# Reading an antibody interface on PriB

The starting design is an antibody Fv modelled against the replication restart protein PriB, with its heavy-chain loops resting near the target's C-terminal end.

Target sequence: MVTTNRLVLSGTVCKTPVRKVSPSGIPHCQFVLEHRSTQQEAGFSRQTWCRMPIVVSGQQSQALTHSITVGSQLTVEGFISCHQGRNGLNKLVLHAEQIEFIDSGD

Starting design: VH: EVQLVQSGAEVKKPGSSVKVSCKASGYIFSHYSISWVRQAPGQGLEWMGEIVPLYDRTYYAQKFQGRVTITADESTSTAYMELSSLRSEDTAVYYCARTLFFTGYLDYWGQGTLVTVSS VL: NFMLTQPHSVSESPGKTVTISCTRSSGSILSDYVQWYQQRPGSAPTTVIYRDNNRPSGVPDRFSGSIDSSSNSASLTISGLKTEDEADYYCQSLDRSTRLTVFGGGTKLTVL

A model of the two together, with the target as the first chain:
């Protein structure tokens, strides 16, 4: 049975992370990752961009979100799922399982 | 700038252990992994293992499982590699390298530590 | 785990072009990024290519990386060869399914 659902995306946090606790007591950290890049497609350069809603769920995962702020550069890996938004339209959310910080260092 | 500074060369007897340190500076220590790679004289590069401080996880090459222990001390930004039950074929230069988690790219390397195992 | 196989040695004259291959034994070369490192005697390795085809700052554009899915291999191409390019070259990938890193056996480049 093939059940692969994996997305890896790099970008910059463009909205202040919001922390919530679900009714079942599970903590969540939600933010938006803005991606911009130039990709090769059919022999041509294409500028791409997107804003991906990210959720980091579970008590064990909250520690890794402590230092995430607007302007943080990250790579996020996880699975995607659609969630019904307030207007009845679905939005795509990346459920983060792994995060790597991309520091400028110096 | 990013620097990885390793402890000095060591001469060891067969059956003993060695612990090499790797002091990191110029970046946020917990945001990157540290890999250990060795190179015997005239030989290629051999990956030994990796520590991922962000997730508190360590991974080892099967060849070294049970003999190598990789640790990190975030308060001093220092990684350690300990190799036990030393044999003459463990004579090598041991490198630490900063590693990006998703790609496995080793972007900054320490200067290397020569460990000589002789009777 | 997979292996990465490189030719043991290659040689070519200054000004010419060489290509060093890195063939993956199992699974697709497309599954995991390939890095290339240069190592001169007595020195730590330094990066010439990361993530298949990207050059770090300071690496000349005569170094390029490519992937060939049909032969399941990566290649490092060095054009306009210079004598300072004489070194050992290693390809490397992370097996993301196991988190184990794999190095190729290395290629000695002689510029003559």

All structures and binding effects here are computed, and only experiments could confirm them. Numbering runs sequentially along each chain.

In CDR-H1, heavy-chain H31 touches target F101 and D103, and Y32 also lies against D103. In CDR-H2, heavy-chain L54 and Y55 meet target helix residue L64. In CDR-H3, heavy-chain F101 and F102 rest on the target's strands around Q98. Each mutant is compared with the parent sequence, meaning the best design so far.

## The heavy-chain loops around target E100 and F101

What does heavy-chain L100V do in CDR-H3, where the leucine only grazes target E100? The predicted effect is negative, and leucine stays. The mutant cannot be placed reliably on the target, so its contacts offer no explanation.

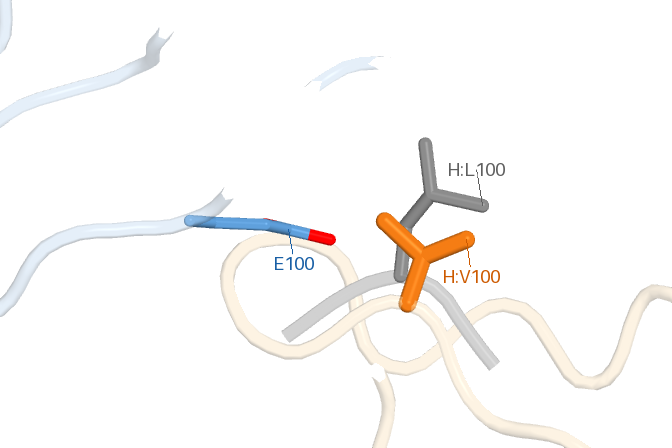
Heavy-chain L100V beside target E100, with the old side chain gray, the new one orange and target residues blue. These views use one predicted model apiece and draw its polar contacts as dashes; a bond that most other predictions lack is treated as absent in the text.

How does heavy-chain Y32K fare, replacing the ring that lies against target D103? This mutant is predicted to bind more tightly and becomes the parent sequence. The lysine hydrogen-bonds to the backbone of target F101. A flexible, positive side chain probably suits this acidic stretch.

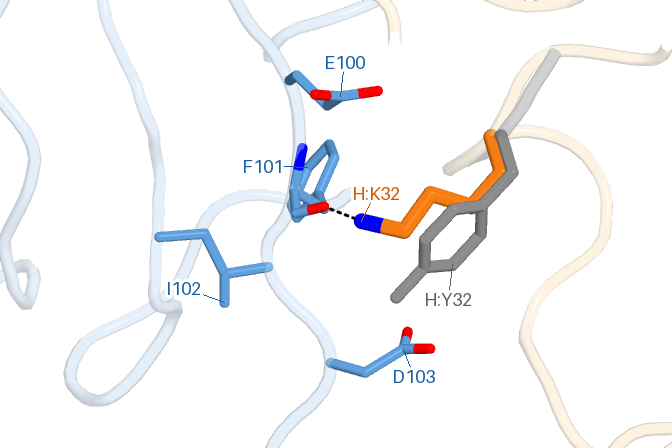
Heavy-chain Y32K with target E100, F101, I102 and D103.

What follows from heavy-chain H31V, where the histidine rests on target F101? The swap is computed to be strongly unfavorable and is dropped. No dependable pose emerges, though a short, branched valine may be a poor substitute for a ring that can both pack and hydrogen-bond.

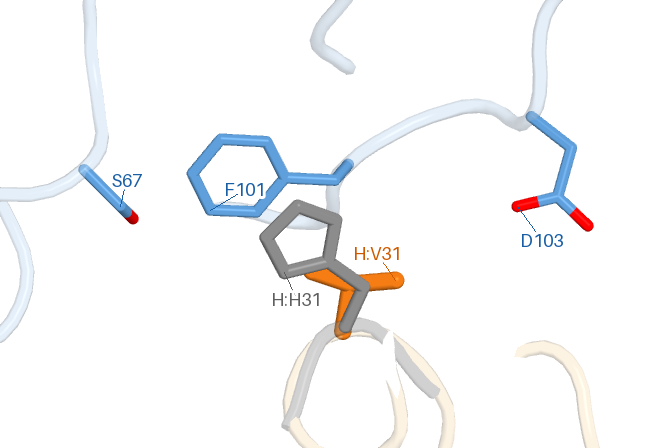
Heavy-chain H31V, laid onto the earlier design's pose, near target S67, F101 and D103.

What happens when heavy-chain K32E and F102L come together? The lysine bonds to the backbone of target F101, while the phenylalanine covers target T75, E77, Q98 and E100. The modelled interaction gets much weaker, and neither swap is kept. The pose is uncertain. Charge repulsion and loss of the ring are both plausible causes, but this mutant cannot separate them.

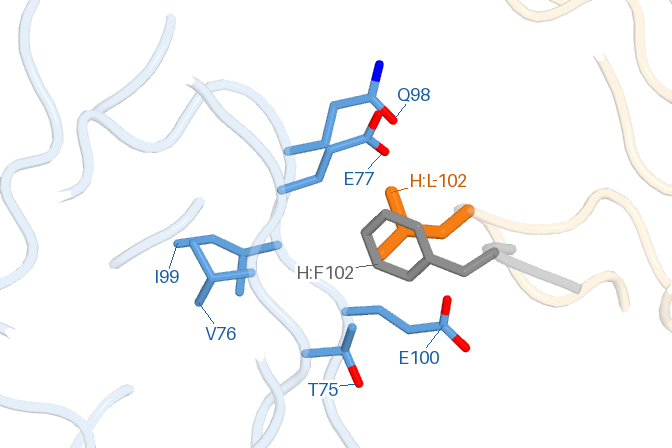
Heavy-chain F102L with target T75, E77, Q98 and E100.

What about heavy-chain F101I, where the ring contacts target Q98 and E100? Predicted binding is about the same, so the parent sequence stands. Isoleucine loses Q98 but preserves the packing and backbone hydrogen bond with E100, which also gains a salt bridge from heavy-chain K32 and a bond from the heavy-chain F102 backbone. The backbone may matter more here than the ring.

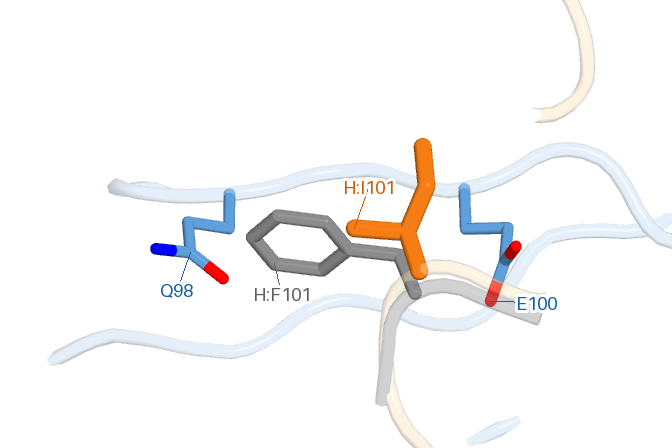
Heavy-chain F101I beside target Q98 and E100.

## The target's acidic tail and nearby helix

How do heavy-chain D56G in CDR-H2 and light-chain Y50H in the framework act together, when neither original residue steadily touches the target? The pair is computed to be favorable, and both are carried forward. The glycine makes no steady contact, and the histidine just brushes target G105 and D106.

Elsewhere, heavy-chain R57 bonds to the backbone of target E97, and heavy-chain L100 and F102 reach target D106 and V8, respectively. Heavy-chain L54 leaves target F101. Removing a negative charge or freeing the loop may help, but neither swap can be credited alone.

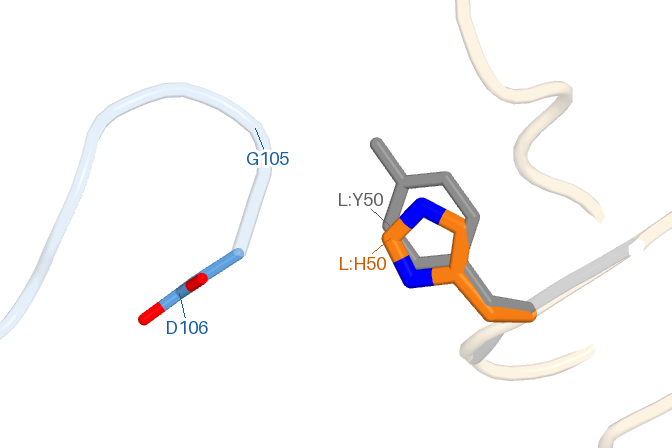
Light-chain Y50H near target G105 and D106, with the old binder laid onto the new pose.

What comes of pairing heavy-chain L100N with F102W? The leucine now leans on target D106, and the phenylalanine spans target V8, T75, E77, Q98 and E100. The combination is predicted to be highly damaging and is set aside. Without a trustworthy pose, crowding by tryptophan and the loss of nonpolar leucine are only possible explanations.

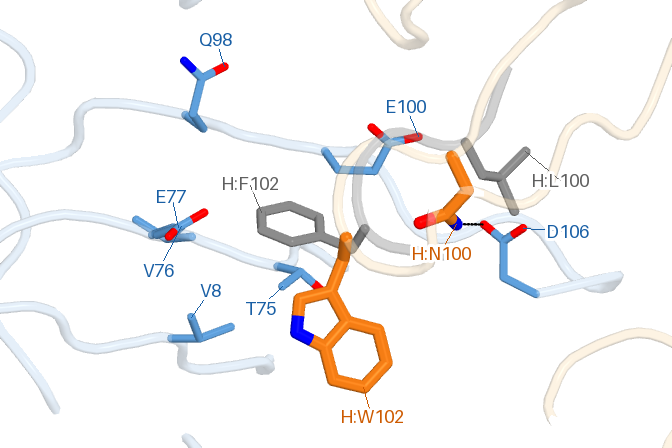
Heavy-chain F102W and L100N with target V8, T75, E77, Q98, E100 and D106.

What does heavy-chain K32Y do in this parent sequence? The lysine contacts target E100, bonds to the backbone of target F101, and forms salt bridges with D103 and D106. Restoring tyrosine has a large negative predicted effect, so lysine remains. The ring only skims target F101 and S104, and heavy-chain L100 shifts from target D106 to E100. The lost charge pairing is the likely cost.

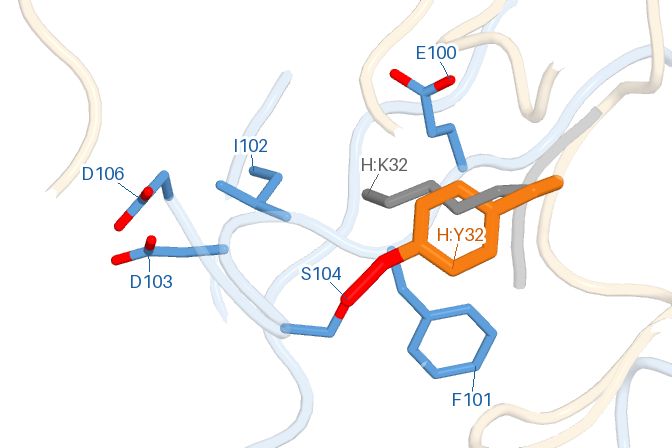
Heavy-chain K32Y among target E100, F101, D103, S104 and D106.

How does a mutant with heavy-chain H31R and L100H compare? The original histidine hydrogen-bonds to target S67 and touches target F101, while the leucine meets D106. It is predicted to bind more weakly and is not kept. Arginine preserves both contacts, but the new histidine hardly reaches target E100 and D103, and heavy-chain K32 loses its bridge to D106. This suggests position 100 is responsible, without isolating it.

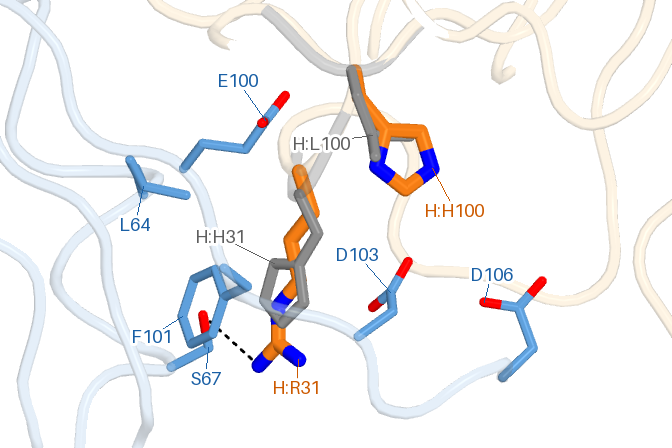
Heavy-chain H31R and L100H with target S67, E100, F101, D103 and D106.

What is the effect of heavy-chain S30N, at a CDR-H1 serine with no lasting target contact? The swap is predicted to be tolerated, with no gain, and serine stays. Asparagine also finds no partner. Heavy-chain K32 loses its salt bridge to target D103, apparently at little cost.

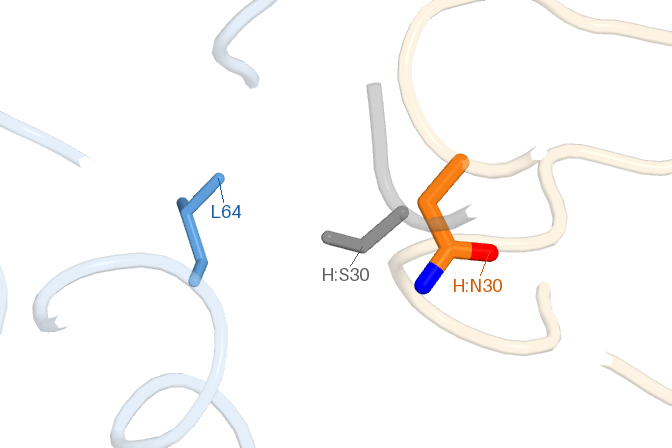
Heavy-chain S30N near target L64.

## The strand surface and the loops around CDR-H3

What happens with light-chain L94K, at a CDR-L3 leucine that makes no steady target contact? The predicted effect is positive, and the swap joins the parent sequence. Lysine does not engage the target either. However, heavy-chain Y59 gains a hydrogen bond to target Q98 and light-chain R99 a salt bridge to target E77, while heavy-chain L54 leaves target L64. The benefit seems indirect, perhaps arising from loop positioning or added positive charge.

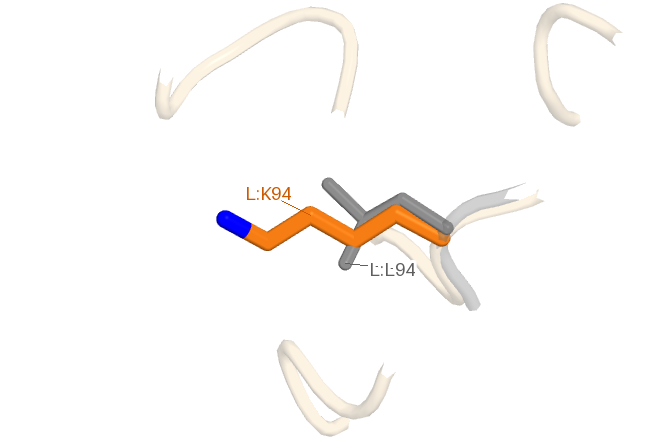
Light-chain L94K, with no target residue close enough to be drawn.

How does heavy-chain L100P fare in place of the leucine against target D106? Modelled binding becomes far weaker, and the swap is discarded. Proline makes only glancing contact with target E100 and D106. Its constrained backbone and missing amide hydrogen may distort CDR-H3.

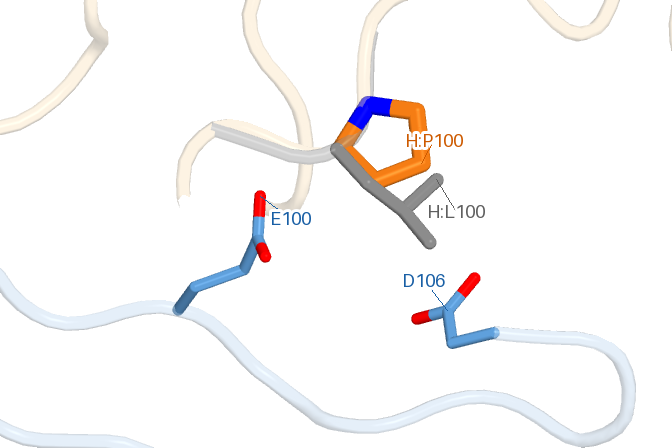
Heavy-chain L100P beside target E100 and D106.

What does heavy-chain L100N do alone, at that same contact with target D106? It is computed to be very unfavorable, leaving the parent sequence unchanged. Yet asparagine touches target E100 and hydrogen-bonds to D106. Heavy-chain K32 and R98 gain salt bridges to target E100 and D103, respectively, and light-chain H50 meets D106. These gains do not explain the result, though partly burying a polar amide may cost more than its bond repays.

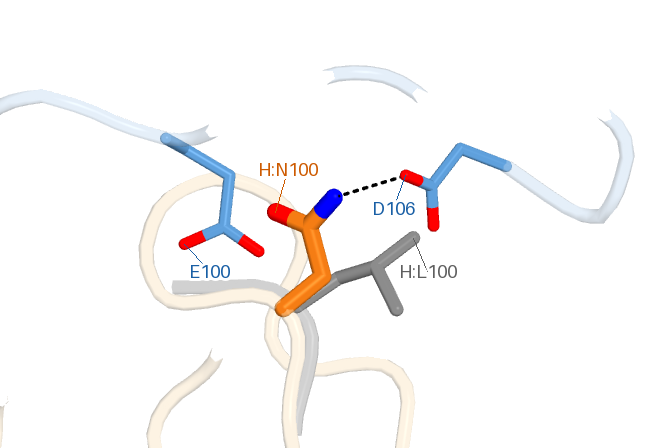
Heavy-chain L100N beside target E100 and D106.

What results from heavy-chain S30M with F102R? The serine now brushes target L64 and S67, and the phenylalanine covers the strand patch around target V8, T75 and E77. This mutant is predicted to bind much more weakly, and both swaps are dropped. Methionine has no steady partner. Arginine retains V8 and T75, bridges to E77 and bonds through its backbone to target E100, while heavy-chain R57 loses target E97. A salt bridge may not replace broad aromatic packing, although methionine could share the blame.

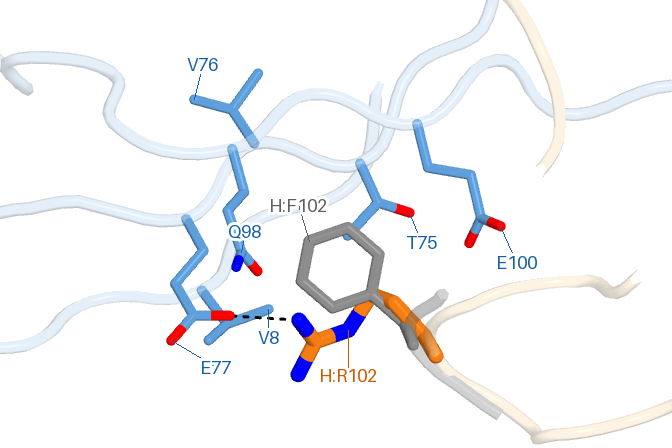
Heavy-chain F102R with target V8, T75, E77, Q98 and E100.

What about heavy-chain Y59T, at the CDR-H2 tyrosine that hydrogen-bonds to target Q98? The predicted effect is strongly negative, so tyrosine is retained. Threonine makes no steady contact, probably because it is too short. Heavy-chain Y55 and R57 pick up Q98, but heavy-chain L54 trades target E97 and Q98 for L64, and heavy-chain H31 loses its bond to target S67.

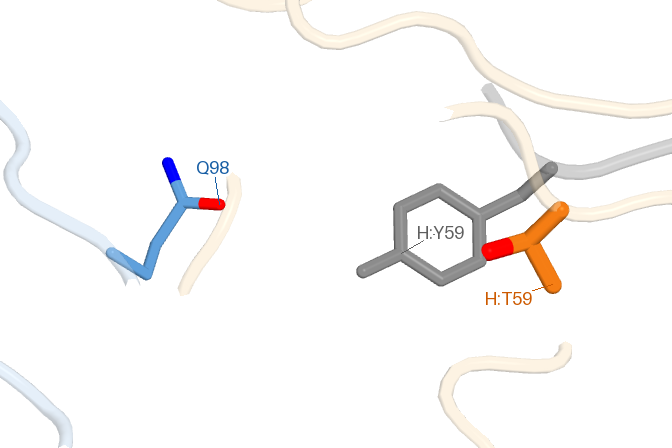
Heavy-chain Y59T beside target Q98.

How do heavy-chain R57K and F102Y behave together? The arginine bonds to the backbone of target E97, and the phenylalanine sits on the strand patch. The modelled interaction gets weaker, and neither is adopted. Tyrosine keeps the packing and adds a hydrogen bond to target E77, but lysine finds no partner and heavy-chain Y59 loses its bond to target Q98. The CDR-H2 losses may outweigh the new bond, though the two swaps are not separated.

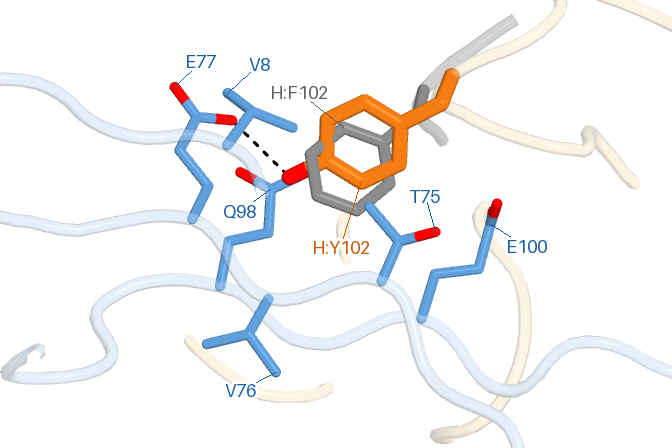
Heavy-chain F102Y with target V8, T75, E77, Q98 and E100.

What does heavy-chain L100V do now that the leucine rests on target D106? It is computed to be roughly neutral, and the parent sequence stands. Valine keeps that contact, joined there by light-chain H50 and R51, while heavy-chain R98 replaces K32 in bridging to target D103. The same swap is predicted to be damaging in the starting design, so its effect appears to depend on its surroundings.

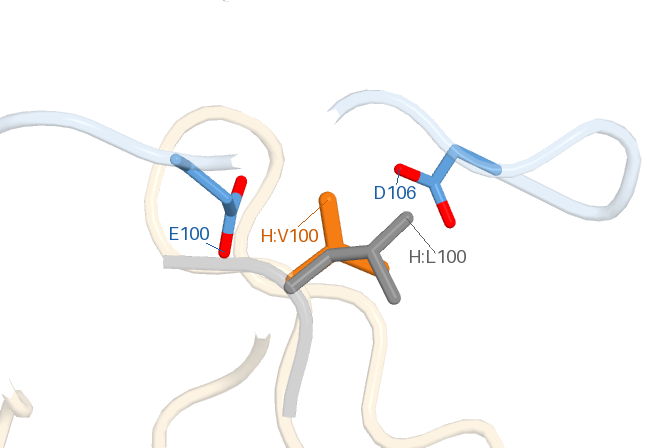
Heavy-chain L100V beside target E100 and D106.

## The whole interface

The best design of the series carries heavy-chain Y32K and D56G with light-chain Y50H and L94K. It is predicted to bind far more tightly than the starting design, with a confidently modelled interface.

Its sequence: VH: EVQLVQSGAEVKKPGSSVKVSCKASGYIFSHKSISWVRQAPGQGLEWMGEIVPLYGRTYYAQKFQGRVTITADESTSTAYMELSSLRSEDTAVYYCARTLFFTGYLDYWGQGTLVTVSS VL: NFMLTQPHSVSESPGKTVTISCTRSSGSILSDYVQWYQQRPGSAPTTVIHRDNNRPSGVPDRFSGSIDSSSNSASLTISGLKTEDEADYYCQSKDRSTRLTVFGGGTKLTVL

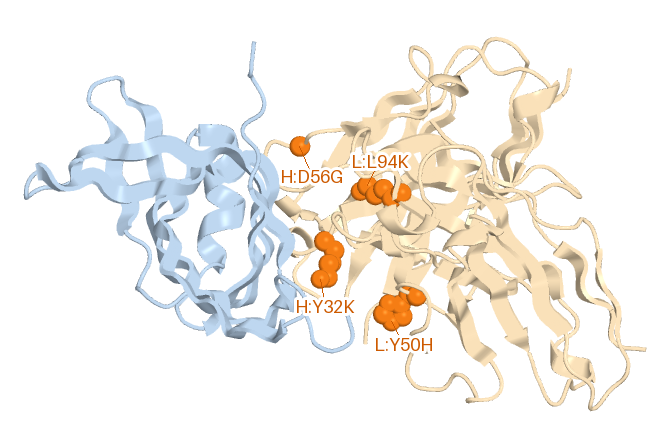
The final complex, with the target pale blue, the binder pale orange and side chains that differ from the start as orange spheres.

Against PriB's acidic tail, the predictions favor a positive lysine at heavy-chain position 32 and a nonpolar leucine at heavy-chain 100, where valine also fits in the final background. On the strands, they favor phenylalanine at heavy-chain 102, spread across target V8, T75, E77, Q98 and E100. Heavy-chain 101 supplies a backbone hydrogen bond with either phenylalanine or isoleucine.

Around that center, the predictions favor heavy-chain H31 against target S67 and F101, heavy-chain Y59 reaching target Q98, and probably heavy-chain R57 at the backbone of target E97. Light-chain K94 and the pairing of heavy-chain G56 with light-chain H50 appear to help with little direct contact.

They argue against valine at heavy-chain 31, tyrosine at 32, threonine at 59, and proline or asparagine at 100. Every replacement of heavy-chain F102 also fares worse, though always alongside another swap. Extra hydrogen bonds and salt bridges do not by themselves ensure tighter predicted binding.